The target was ATP-dependent RNA helicase Ski2/MTR4 C-terminal domain-containing protein, from bacteria.

Target sequence: MENRTNVIPRTFDQVSSILEELGYVEGEKLSNKGVSLTRIYAESDLLLTEMIYQDLFAATSPADLVGLLSGLIFEGRGERSKIPRIPKSLENPVKACISAWSKLVYLEENVGLNPQREPNFDLAWSSYRWANGNSLHSILRETEIPVGDFVRNMRQIIDLLGQLISARSELATLAREAIKRIDRGVVAYSAVIA

Starting minibinder sequence: MSSEEFEEIVKEILEELKEEGVVESEEEKEELFELFRKYFAGVIDPLEILERLKKYAERRKEIRKGVKGFEALLRKFYLFYLARQ

All structures and effects on binding were predicted computationally, not measured.

## Mutant 1: E71D

The swap E71D shortened a glutamate in binder helix 4 that packed against the target's Leu113 and hydrogen-bonded to Asn114. The mutant ranked about level with the starting design, which remained the running best. Asp71 only grazed these residues and Val15, but the binder shifted, and fresh contacts, including one between its Leu50 and target Phe12, may have compensated.

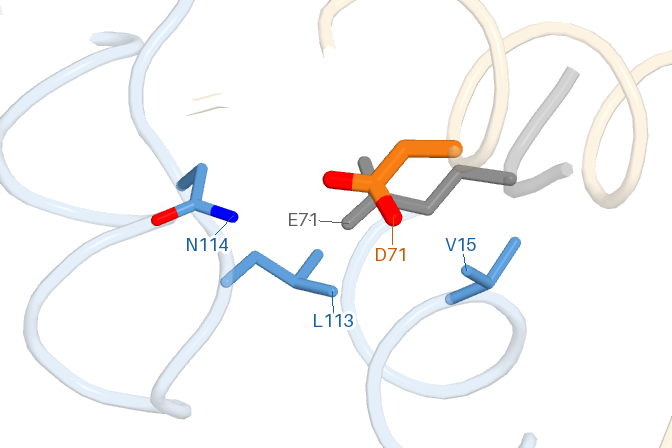
E71D near target Val15, Leu113 and Asn114, with the old side chain gray, the new one orange and target residues blue. These views use one predicted model apiece and draw its polar contacts as dashes; a bond that most other predictions lack is treated as absent in the text.

## Mutant 2: R75Y

Binder Arg75, in helix 4, lay against the target's Leu19, Leu37 and Leu46 and formed a salt bridge with Asp45. R75Y was a far poorer predicted binder, with no reliable placement. Arginine probably suits this site because it offers a greasy stem to the leucines and a positive tip to the aspartate, whereas tyrosine is stiff and uncharged.

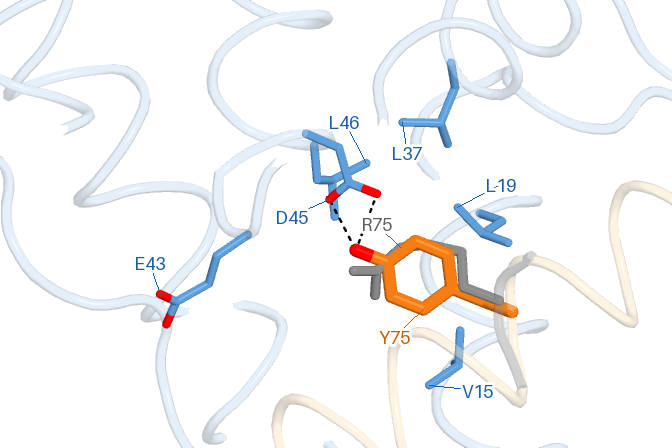
R75Y among target Leu19, Leu37, Asp45 and Leu46.

## Mutant 3: K54I, E58A, E71R

In binder helix 3, K54I replaced a lysine that brushed target Ile8, and E58A a glutamate without a regular partner; E71R replaced the hydrogen-bonding partner of target Asn114. The combination underperformed in silico, and its position was uncertain. Charge reversal at 71 may have mattered, but no swap was tested alone.

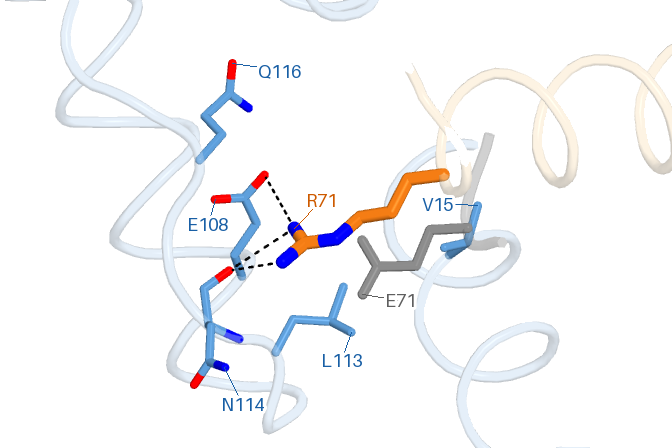
E71R near target Glu108, Leu113 and Asn114.

## Mutant 4: M1W

M1W put tryptophan at the binder's N-terminus, where methionine had no lasting hold on the target. The swap was expected to hurt binding. No dependable binding mode emerged, and the contacts did not explain why.

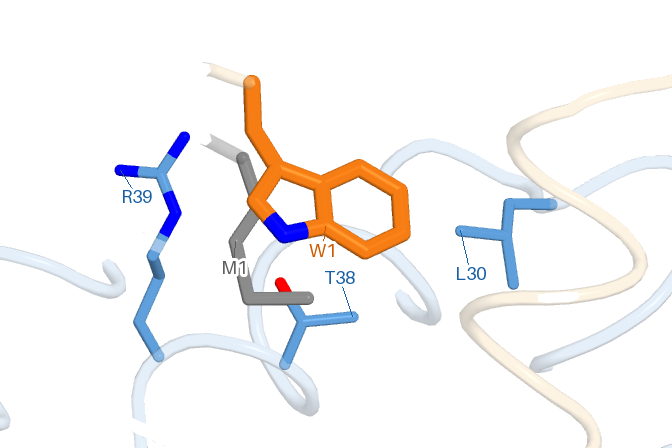
M1W near target Leu30, Thr38 and Arg39.

## Mutant 5: E58R, K76R, L79F

E58R, at a non-contacting position, accompanied K76R and L79F in helix 4. Binder Lys76 had paired with target Asp45 and hydrogen-bonded to the backbone of Leu37 and Ile40, while binder Leu79 nestled among target Leu19, Leu30, Leu37 and Thr38. This mutant ranked worse and could not be placed with confidence. Larger side chains may have crowded these sites, although the individual effects were unresolved.

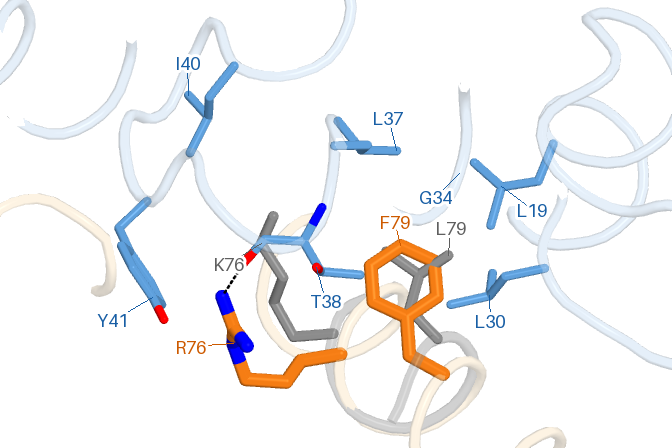
L79F and K76R near target Leu19, Leu37, Thr38 and Ile40.

## Mutant 6: E58Y, K76M, L79F

The same binder positions received E58Y, K76M and L79F, again replacing the free glutamate, the lysine bound to target Asp45 and the packed leucine. Predicted binding was far poorer than for the running best, and the arrangement was unreliable. Methionine can supply neither lysine's charge nor its hydrogen bonds, which might explain the steeper fall, though position 58 also differed.

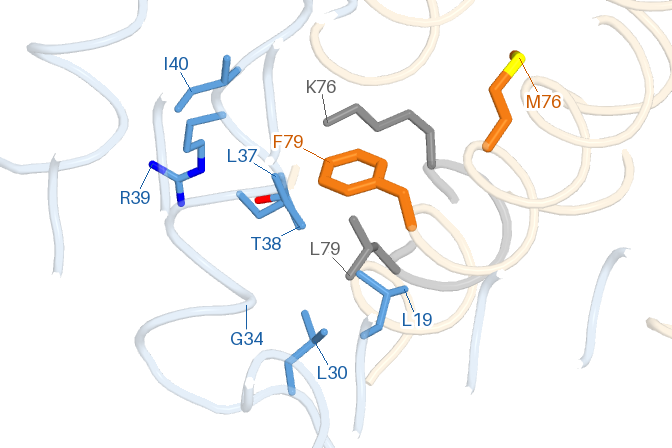
L79F and K76M near target Leu19, Leu37, Thr38 and Ile40, with the mutant laid onto the earlier design's pose.

## Mutant 7: L53S

Leu53, in binder helix 3, made only glancing contact with target Ile8. L53S underperformed in silico, leaving the docking uncertain. So marginal a contact hardly explained this; a small polar serine may instead have weakened the binder's own helical packing.

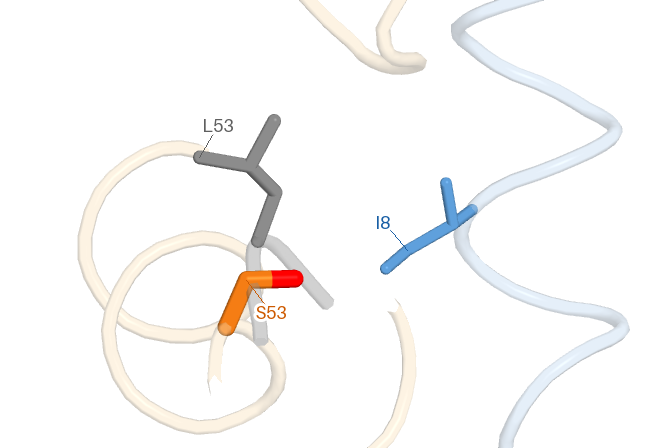
L53S beside target Ile8, with the mutant laid onto the earlier design's pose.

## Mutant 8: I63K

I63K introduced a positive charge in a binder loop, replacing an isoleucine that had no steady partner on the target. The mutant was a better predicted binder and became the running best. Lys63 likewise stayed clear of the target, while the binder shifted and its Leu79 lost contact with target Leu30. The benefit was presumably indirect.

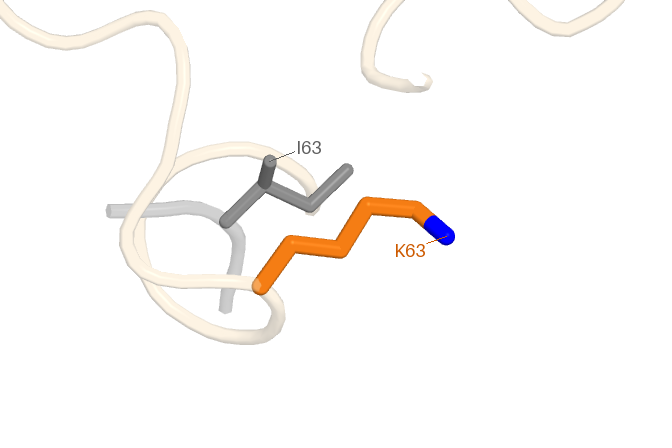
I63K, with no target residue close enough to draw.

## Mutant 9: I13L, E20A, F70R

I13L and E20A altered non-contacting residues of binder helix 1, and F70R replaced a helix 4 ring that rested on target Thr11. Together they ranked far worse than the running best. No trustworthy complex was obtained, and this mutant alone could not show which swap was responsible.

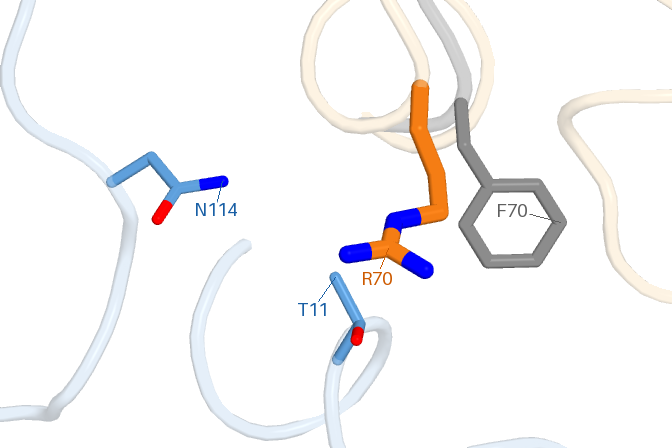
F70R near target Thr11 and Asn114.

## Mutant 10: L73F

L73F enlarged a helix 4 leucine that did not consistently touch the target. It was expected to hurt binding. Phe73 also remained out of contact, but the binder moved: its Phe70 reached target Ile8, while its Arg60 lost a hydrogen bond to Thr11. The extra bulk may have disturbed how the helices sat together.

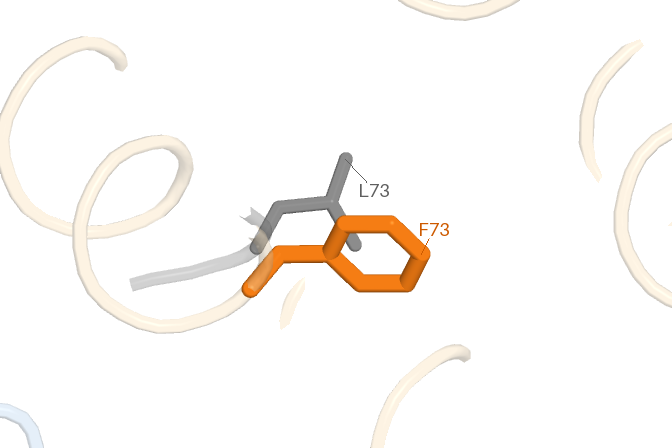
L73F, with no target residue within drawing range.

## Mutant 11: F70R

F70R was made alone, removing the binder ring that lay on target Thr11. The mutant underperformed by a wide margin in silico and had no well-defined position. In this background, arginine apparently could not stand in for the ring, which could also account for mutant 9.

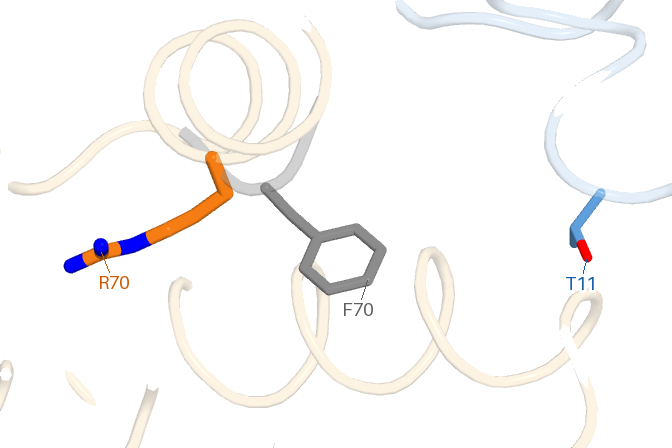
F70R beside target Thr11.

## Mutant 12: E27D

Glu27, in binder helix 2, had no persistent target contact. Shortening it with E27D gave a far poorer predicted binder whose placement was doubtful. The contacts offered no explanation, though aspartate generally favors helices less than glutamate does.

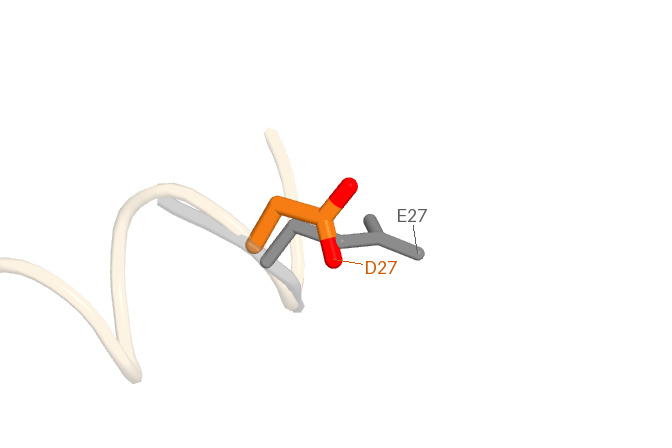
E27D laid onto the earlier design's pose, with no target residue close enough to draw.

## Mutant 13: I44E, I49A, F70R

I44E, in a binder loop, and I49A, in helix 3, replaced isoleucines without steady target contacts, while F70R again removed the ring on target Thr11. This mutant ranked far better and became the running best, with all its swaps carried forward.

The binder shifted, and Arg70 lay along target Val7 and Ile8. Binder Glu31 now packed against target Asn6 and hydrogen-bonded to the backbone of Val7 and Ile8, while binder Glu12 left target Tyr41. Because F70R alone had ranked far worse, one or both isoleucine swaps probably allowed a repositioning in which arginine fitted.

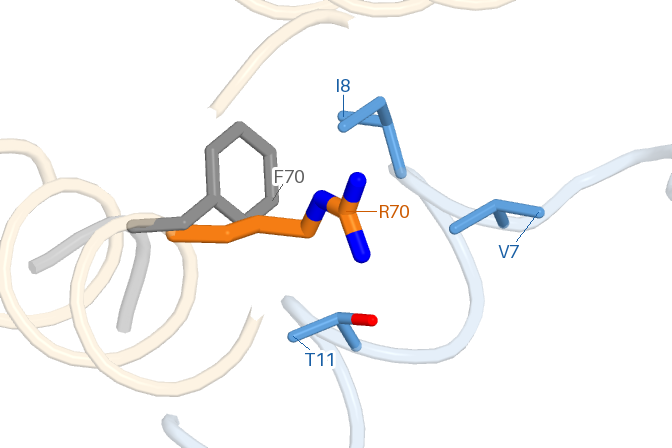
F70R near target Val7, Ile8 and Thr11.

## Mutant 14: K61L

K61L replaced a binder loop lysine that made no regular target contact. The mutant outperformed the running best in silico and took its place. Leu61 did not engage the target either, but binder Arg60 replaced Arg59 against target Tyr41, binder Arg52 gained a hydrogen bond to that tyrosine, and binder Glu28 met target Ile8. Although Arg59 lost its salt bridge to target Asp159, this rearrangement may have improved the fit.

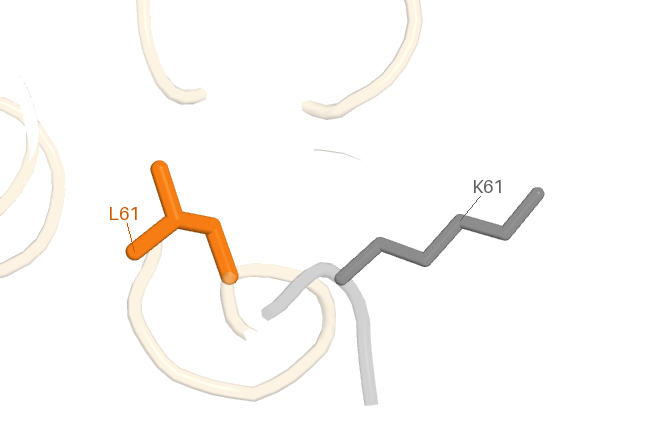
K61L, with no target residue near enough to show.

## Mutant 15: L32A

Leu32, in binder helix 2, packed against target Ile8. Trimming it with L32A was expected to hurt binding greatly. The mutant could not be reliably positioned, plausibly because alanine was too short to cover this hydrophobic residue.

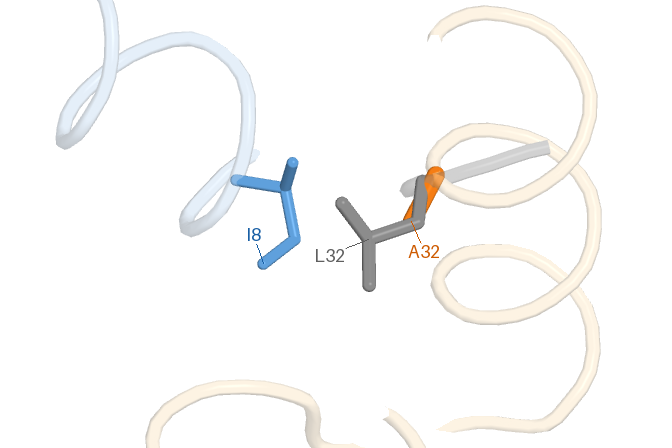
L32A beside target Ile8.

## Mutant 16: F80Y

F80Y added a hydroxyl to a helix 4 ring that contacted target Thr38 and Tyr41. The ranking was essentially unchanged, and the swap was not kept. Tyr80 retained Thr38 but left Tyr41, as did binder Arg52 and Lys76. The site seemed to tolerate a hydroxyl without rewarding it.

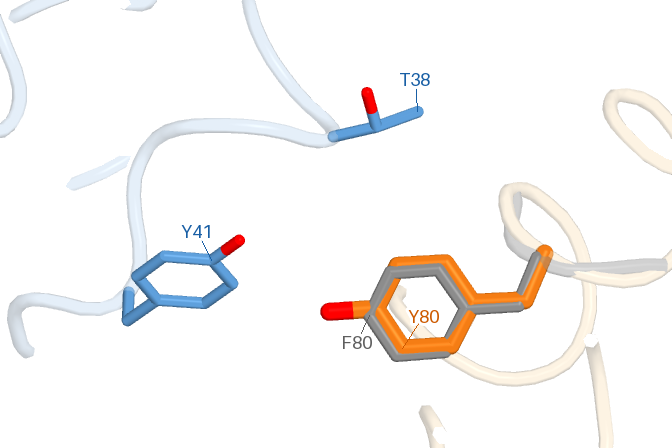
F80Y beside target Thr38 and Tyr41.

## The final design and the target's preferences

The best design overall was mutant 14, carrying I44E, I49A, K61L, I63K and F70R. It ranked far better than the start, and its interface was predicted with confidence.

Final sequence: MSSEEFEEIVKEILEELKEEGVVESEEEKEELFELFRKYFAGVEDPLEALERLKKYAERRLEKRKGVKGREALLRKFYLFYLARQ

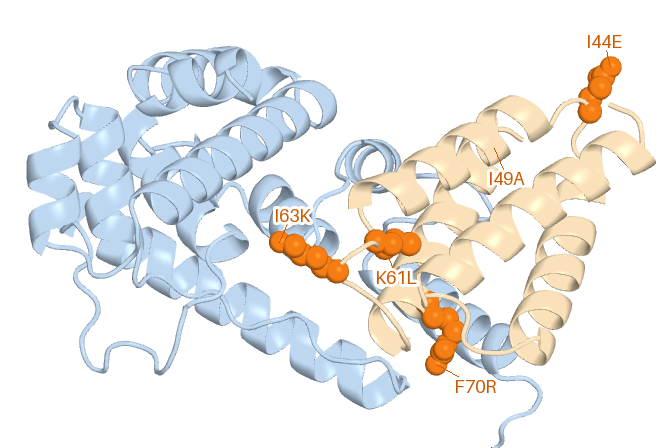
The final complex, with the target pale blue, the binder pale orange and side chains that differ from the start as orange spheres.

The predictions favored an interface centered on binder helix 4. Its Arg75 and Lys76 supplied long, positive side chains to target Asp45, with Lys76 also bonding to the backbone. Hydrophobic and aromatic residues at binder positions 74, 77, 78, 79, 80 and 82 covered target Phe12, Leu19, Val25, Leu30, Leu37, Thr38 and Tyr41. Position 71 accepted either acidic residue, and position 80 either phenylalanine or tyrosine.

The target's N-terminal stretch favored a sizeable hydrophobic residue at binder position 32 against Ile8, and received backbone hydrogen bonds from binder Glu31. Binder Arg52, Tyr56 and Arg60 gathered around target Tyr41, with Arg60 also pairing with Asp159. Arginine at binder position 70 was favored only in the company of I44E and I49A.

The predictions argued against tyrosine at 75, shrinking Leu32 or Leu53, enlarging Leu73 and, less certainly, changing Lys76 and Leu79 together. Positions away from the target also mattered: they favored lysine at 63 and leucine at 61, and disfavored tryptophan at 1 and aspartate at 27.